A leucine set among acidic residues on a helix is the centrepiece of this site on an oxidoreductase from Amycolatopsis. The binder is a 117-residue nanobody (VHH). All structures and outcomes here are computed predictions, and none comes from an experiment.

Target sequence: MNRLGVEPSGTGFLDWTIDGVALRSLVPAEQRTPLFLDDELWREAAVGTLRRLLGGLPGDFDDGRVALLVCPQCGDLGCGAYSVEVVFGDDVVEWRAFGWQTDYEPFDDPEEYRFTGARFERMAYETLLGDLLSNYRA

Starting nanobody: QVQLQESGGGLVQPGGSLRLSCAASGFTSSIQSMRWYRQAPGEEREFVAFIDWDGSDTNYADSVKGRFTISRDNGKNTLYLQMNSLKPEDTAVYFCVALTERFRISWGQGTQVTVSS

The predicted pose of the binder on its target:
Amino acid sequence: MNRLGVEPSGTGFLDWTIDGVALRSLVPAEQRTPLFLDDELWREAAVGTLRRLLGGLPGDFDDGRVALLVCPQCGDLGCGAYSVEVVFGDDVVEWRAFGWQTDYEPFDDPEEYRFTGARFERMAYETLLGDLLSNYRA
Amino acid sequence: QVQLQESGGGLVQPGGSLRLSCAASGFTSSIQSMRWYRQAPGEEREFVAFIDWDGSDTNYADSVKGRFTISRDNGKNTLYLQMNSLKPEDTAVYFCVALTERFRISWGQGTQVTVSS
């Protein structure tokens, strides 16, 4: 089982961590999480992302995938994102098929990324994301 | 997807006025709120003004309060920014931004405002 977490980026955004490793360090692009408190627009985007990762909203893309890392300038999916399929099991939540995606093209799964997916204990996953969600709604 | 197109930027002298427009098209029924942001060269984009899409709430950055007015056209998908008493520090690219249902962000391409003698 993998451990999902977050850590400060030094720029006011949080980074996703998988087993203590920053997800951004495993990809070649400058994309970042939408997890930022110091701007109202970004706070709203963070609420949206957290609700999608908890299964409370439809995904970001037509195929149901959820964006984990977005354009650092704007957060618009047309600029490109790193996305996953989120699969809820009874005791496990899985992130599958991590890859680059835009909202104007079908998902293309290039196999060169070092991170491809993760499996999380469902209670721990939901506790972390639920706590984050309450912070971004406050 | 919502598409946004800004217009009305230009060169103006200090103390002058401009009115920016933003035309929204596409899936505009999904818009929940709209904002103006601006970006000066070498700086991060900064918040300027907010309007709730039902028109009930507005909010402004402290630097523009009393000088700028955000509004929308009734029955149309057009956002406005009336900018009065313009100063050199207002020089920037101005962006129209929509927050849509399901918390999606859409940005326009921006319009240049230059305040200079």

Residues are numbered sequentially along each chain, not by an antibody scheme. In the starting design, the target's leucine, L41, is surrounded by binder R35 in CDR1, Y37 in the framework, and V97, L99 and I105 in CDR3. Binder R102, F103 and R104, also in CDR3, reach further along the helix and onto neighbouring loops. From the framework, Y37 hydrogen-bonds to target D39, and W107 to target C74 and D76. Each design is made from and compared with the baseline, the best design so far.

With F103->Y/R104->K, the nanobody is predicted to bind far more weakly. In the baseline, F103 lies against target E44, V47, G48 and L57, while R104 hydrogen-bonds to the target's D60 backbone, touches L77 and forms a salt bridge with D103. Both mutations are conservative, yet the design has no reliable pose, so contacts cannot explain the loss.

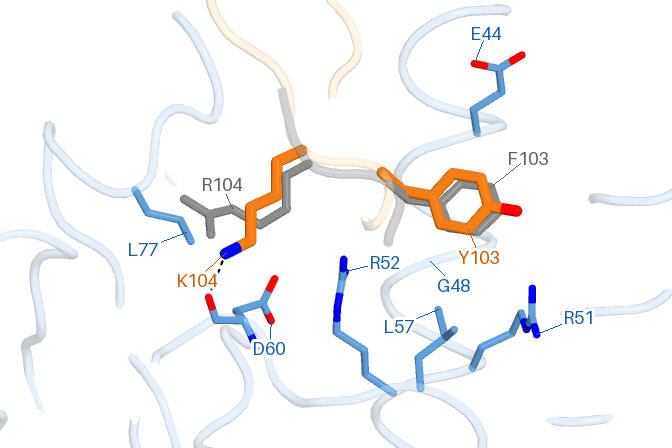
F103->Y/R104->K near target E44, G48, L57 and D60, with old side chains in gray, new ones in orange and target residues in blue. Each close-up shows one of several predicted models, with close polar atoms joined by dashes; the discussion ignores those that don't recur across predictions.

The design R35->E/F50->Y/S106->I is a much poorer predicted binder. Binder R35 ordinarily pairs with target E40 and leans on L41, whereas F50 in CDR2 has no steady partner and S106 only grazes target D76. Repulsion between the new glutamate and E40 is plausible, although the complex is too uncertain to confirm it.

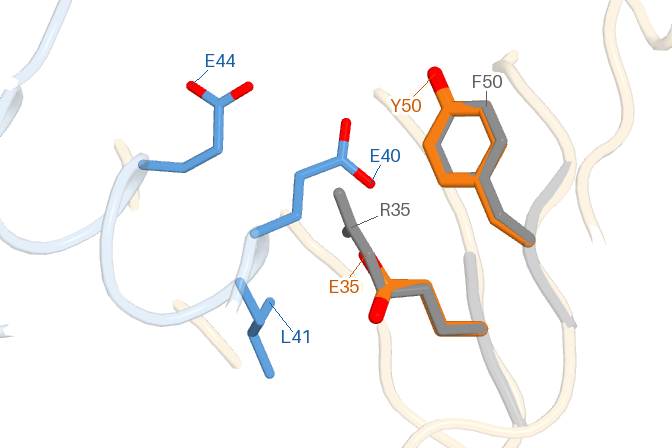
R35->E/F50->Y overlaid on the baseline pose, beside target E40, L41 and E44.

Combining F103->Y/R104->F/I105->D is predicted to weaken binding greatly. Phenylalanine cannot keep the salt bridge from R104 to target D103, and aspartate puts a charge where I105 meets the nonpolar target residues L41 and A45. Either could help explain why no convincing pose emerges.

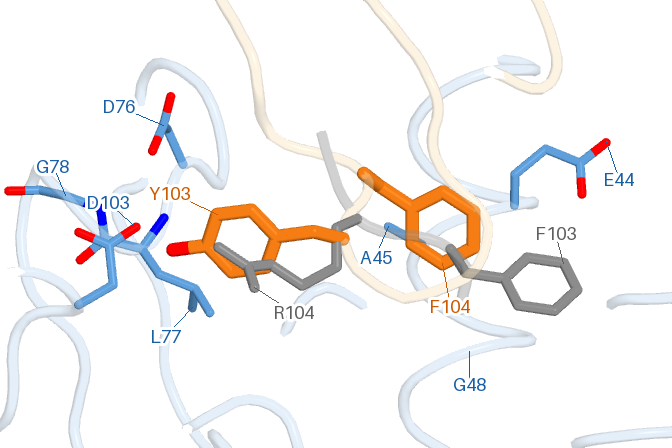
F103->Y/R104->F placed on the baseline pose, with target E44, G48, L77 and D103.

L99->P/R102->T also brings a large drop in predicted binding. Baseline L99 rests on target L41 and E44, and R102 touches target P58 while its backbone hydrogen-bonds to R52. The new contacts are unresolved, but proline restricts the backbone and may distort CDR3 as well as remove the leucine's contacts.

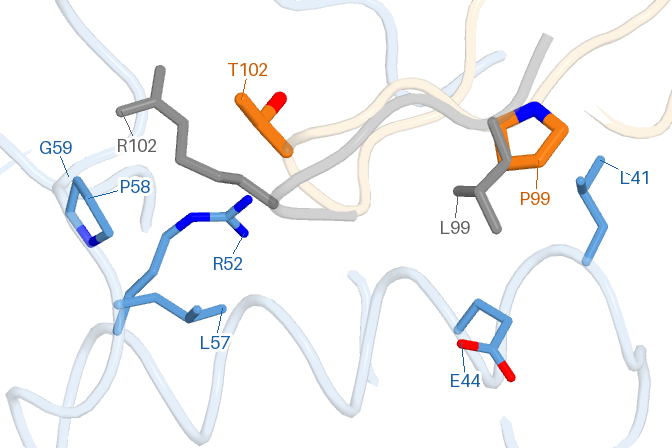
L99->P/R102->T among target L41, E44, R52 and P58.

The mutations V97->D/R102->M/R104->S give a far poorer predicted binder, with no dependable placement on the target. Aspartate replaces a nonpolar neighbour of target L41, methionine alters the side chain over target P58, and serine is probably too short to reach target D60 or D103. Their effects cannot be separated.

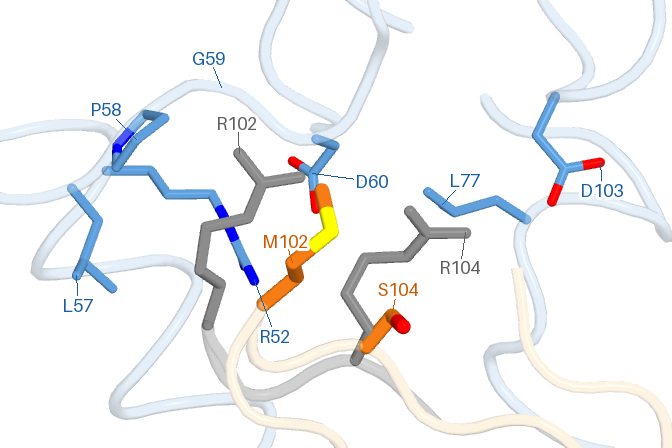
R102->M/R104->S superimposed on the baseline pose, near target R52, P58, D60 and D103.

A design carrying R35->N/R102->S/R104->L is predicted to bind much more weakly. It gives up three arginines, including those paired with target E40 and D103, and finds no clear binding position. Losing so much positive charge probably suits this acidic surface poorly.

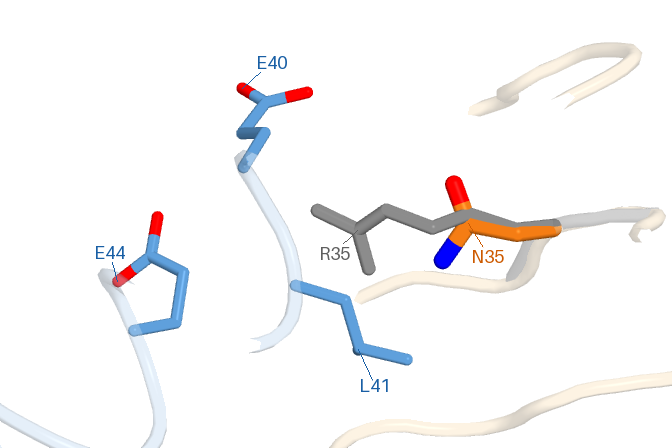
R35->N set on the baseline pose, next to target E40, L41 and E44.

R35->Y/F50->V/F103->M is predicted to weaken binding. Binder Y35 still lies against target E40 and L41 but cannot form the salt bridge, and V50 only brushes E40. Binder M103 keeps the phenylalanine's contacts with target V47 and G48 while losing E44 and L57. The missing charge pair and the reduced coverage of the helix may both contribute.

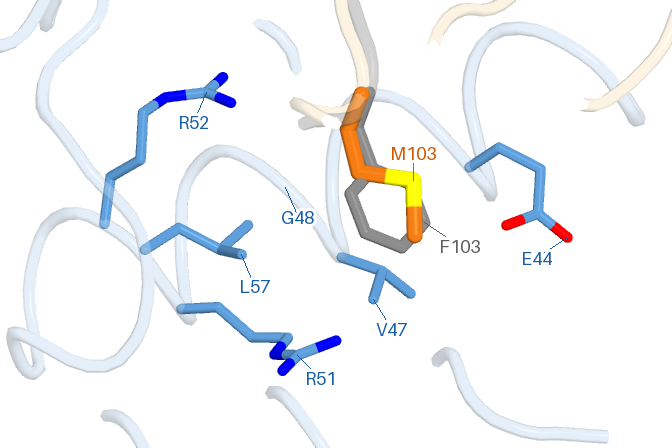
F103->M against target E44, V47, G48 and L57.

With R102->W/R104->K/S106->R, the nanobody is predicted to bind more tightly. Binder W102 preserves the backbone hydrogen bond to target R52, and its broad ring covers L57 as well as P58. Binder K104 keeps the hydrogen bond to the target's D60 backbone but lets go of L77 and D103. Meanwhile, R106 forms salt bridges with target D76 and D103, where serine made almost no contact.

The wider nonpolar contact and the new charge pairs are both plausible sources of the gain, and all three mutations pass into the new baseline. In that complex, binder R35 and I105 still touch target L41, but no longer E40 and A45, respectively.

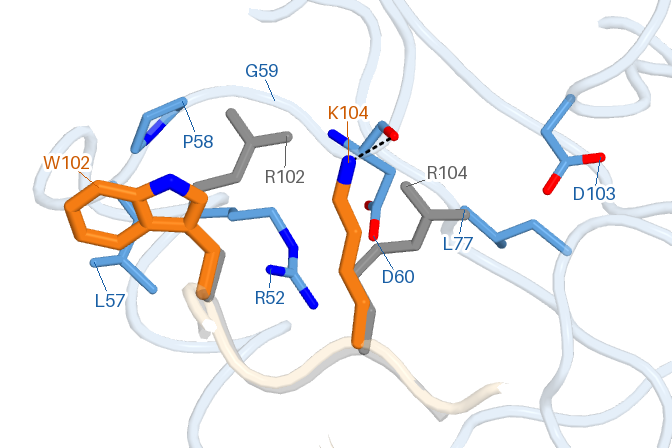
R102->W/R104->K with target R52, L57, P58, D60 and D103.

On this baseline, R35->E/I105->W is predicted to weaken binding sharply. Both original residues border target L41. Glutamate brings negative charge toward an acidic stretch, and tryptophan may be too bulky for the isoleucine's place, though there is no trustworthy pose to show either effect.

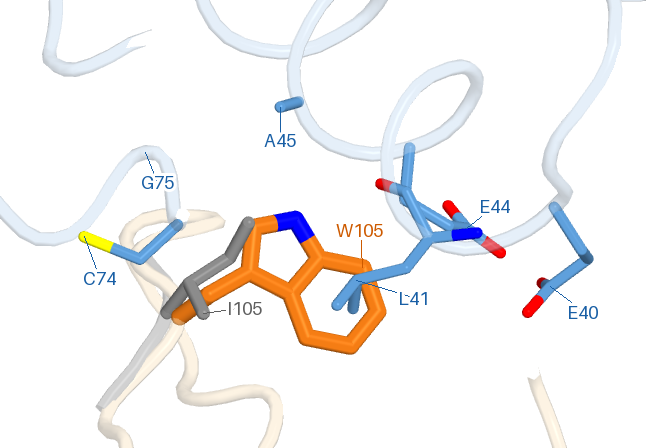
I105->W overlaid on the baseline pose, among target L41, A45, C74 and G75.

L99->N/I105->F makes a much poorer predicted binder, whose contacts cannot be assigned. Asparagine puts a polar amide where L99 meets target L41 and E44, while phenylalanine puts a rigid ring where I105 meets L41. Together they probably spoil the close nonpolar fit around that leucine.

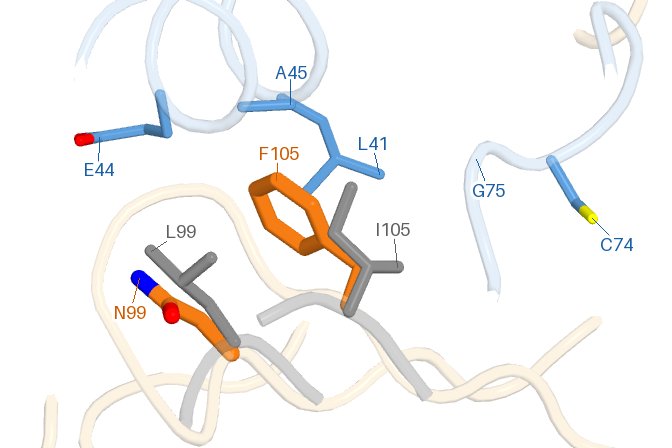
L99->N/I105->F placed on the baseline pose, near target L41, E44 and A45.

The design V97->I/I105->F is likewise predicted to bind far more weakly. These two neighbours of target L41 stay hydrophobic but grow larger, and the pose becomes uncertain. This suggests that space around L41 is limited and that hydrophobicity alone is not enough.

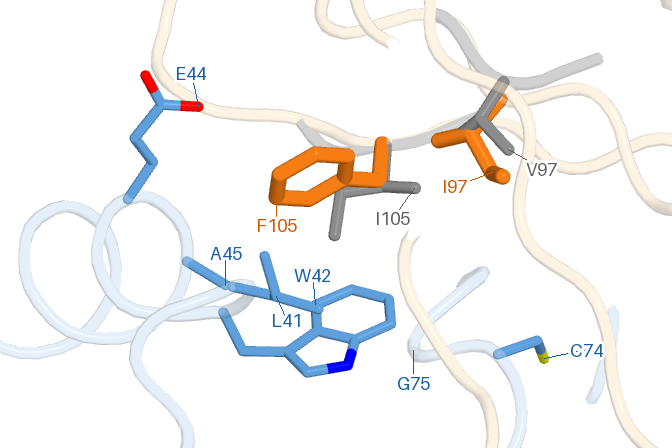
V97->I/I105->F beside target L41, W42, A45 and C74.

Predicted binding falls steeply with L99->I/I105->V/R106->S. Serine cannot maintain the salt bridges from R106 to target D76 and D103, and the other mutations change the branching or length of side chains touching target L41. No firm pose results, so lost charge cannot be distinguished from altered shape as the cause.

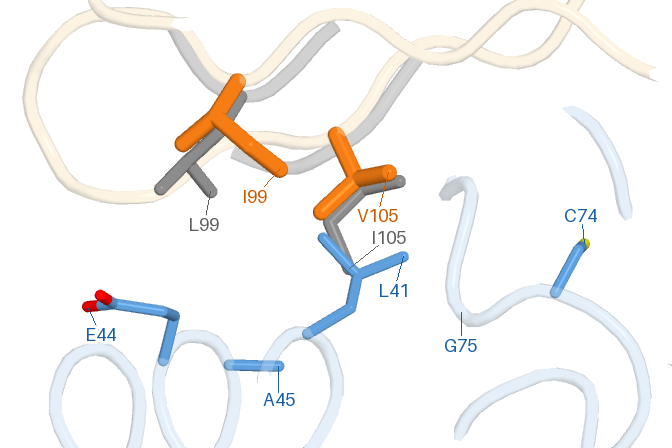
L99->I/I105->V superimposed on the baseline pose, with target L41, E44 and A45.

F103->Y/R106->K makes a better predicted binder. Binder Y103 retains the baseline phenylalanine's contacts with target E44, V47, G48, R51 and L57, and adds a hydrogen bond to R51. Binder K106 keeps the salt bridges to target D76 and D103 and also settles against D76. Either may supply the gain, and both join the baseline. Y103 and K104, which fare badly together in the starting sequence, now coexist, so their effect appears to depend on the neighbouring residues at 102 and 106.

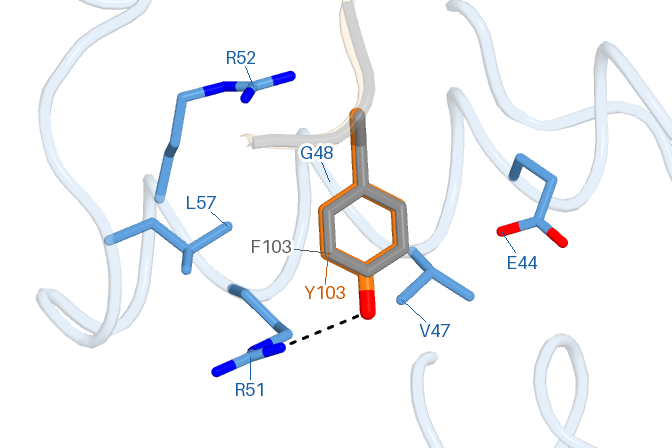
F103->Y alongside target E44, V47, G48, R51 and L57.

Introducing W102->R/Y103->F/I105->V is predicted to weaken binding severely. Two mutations restore starting residues, removing the ring over target L57 and P58 and the hydroxyl near target R51, while valine shortens a side chain touching target L41. The starting design holds a defined pose with R102 and F103 and this one does not, which casts suspicion on valine without isolating it.

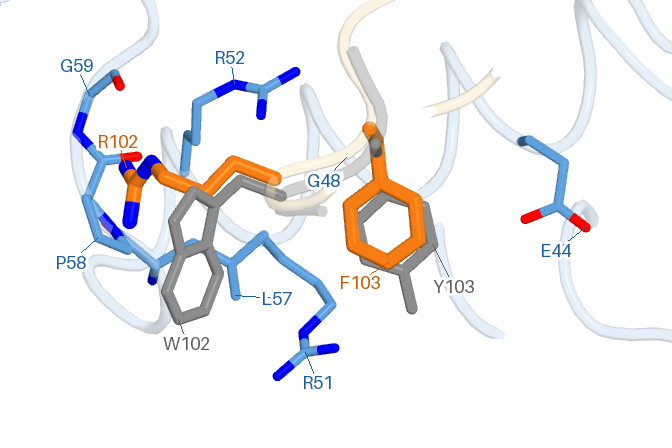
W102->R/Y103->F set on the baseline pose, near target R51, R52, L57 and P58.

With I105->W/K106->N, the nanobody is predicted to bind much more weakly and has no settled position. Neutral asparagine cannot replace the lysine's salt bridges to target D76 and D103, and tryptophan may again crowd target L41.

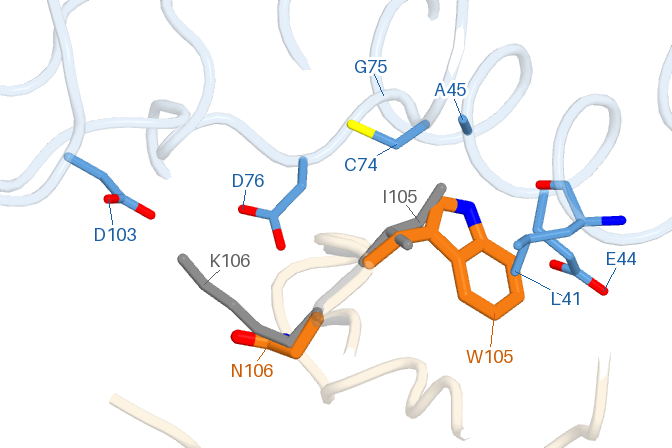
I105->W/K106->N overlaid on the baseline pose, beside target L41, A45, D76 and D103.

V97->W/W102->S/I105->W yields a far poorer predicted binder. In the baseline, V97 only skims target L41 and I105 sits against it, so two tryptophans probably overfill that space. Serine also removes the ring covering target L57 and P58. The modelled complex is too uncertain to apportion the loss.

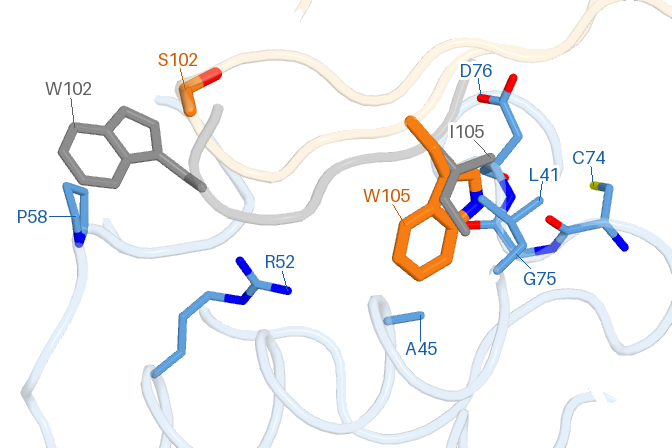
W102->S/I105->W placed on the baseline pose, with target L41, A45, R52 and P58.

The best design overall carries R102->W/F103->Y/R104->K/S106->K, all in CDR3. It is predicted to bind far more tightly than the starting nanobody, and its interface is modelled with confidence.

Final nanobody: QVQLQESGGGLVQPGGSLRLSCAASGFTSSIQSMRWYRQAPGEEREFVAFIDWDGSDTNYADSVKGRFTISRDNGKNTLYLQMNSLKPEDTAVYFCVALTEWYKIKWGQGTQVTVSS

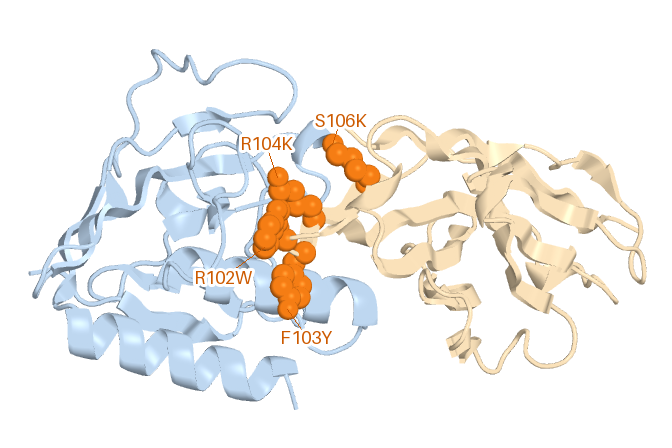
The whole final complex, with the target in pale blue, the binder in pale orange and the side chains that differ from the start as orange spheres.

The predictions favor a binder that encloses target L41 snugly, using R35, Y37, L99, I105 and W107, with a small V97 at the margin. Framework Y37 and W107 also supply hydrogen bonds to target D39, C74 and D76. Beyond this core, the favored design has a broad aromatic side chain at 102 over target L57 and P58, and a tyrosine at 103 that lies along the helix and hydrogen-bonds to target R51. Long, positively charged side chains suit positions 104 and 106, the first reaching the target's D60 backbone and the second pairing with its D76 and D103.

The predictions disfavor designs that put acidic or small polar residues around target L41, strip positive charge from the interface, or place proline at 99. Every design that replaces I105, whether with a larger, smaller or charged residue, is a much poorer predicted binder. Because the mutations always come in groups, these preferences apply most safely in combination: an unchanged core around the target's leucine, with aromatic and basic CDR3 residues engaging the surface beside it.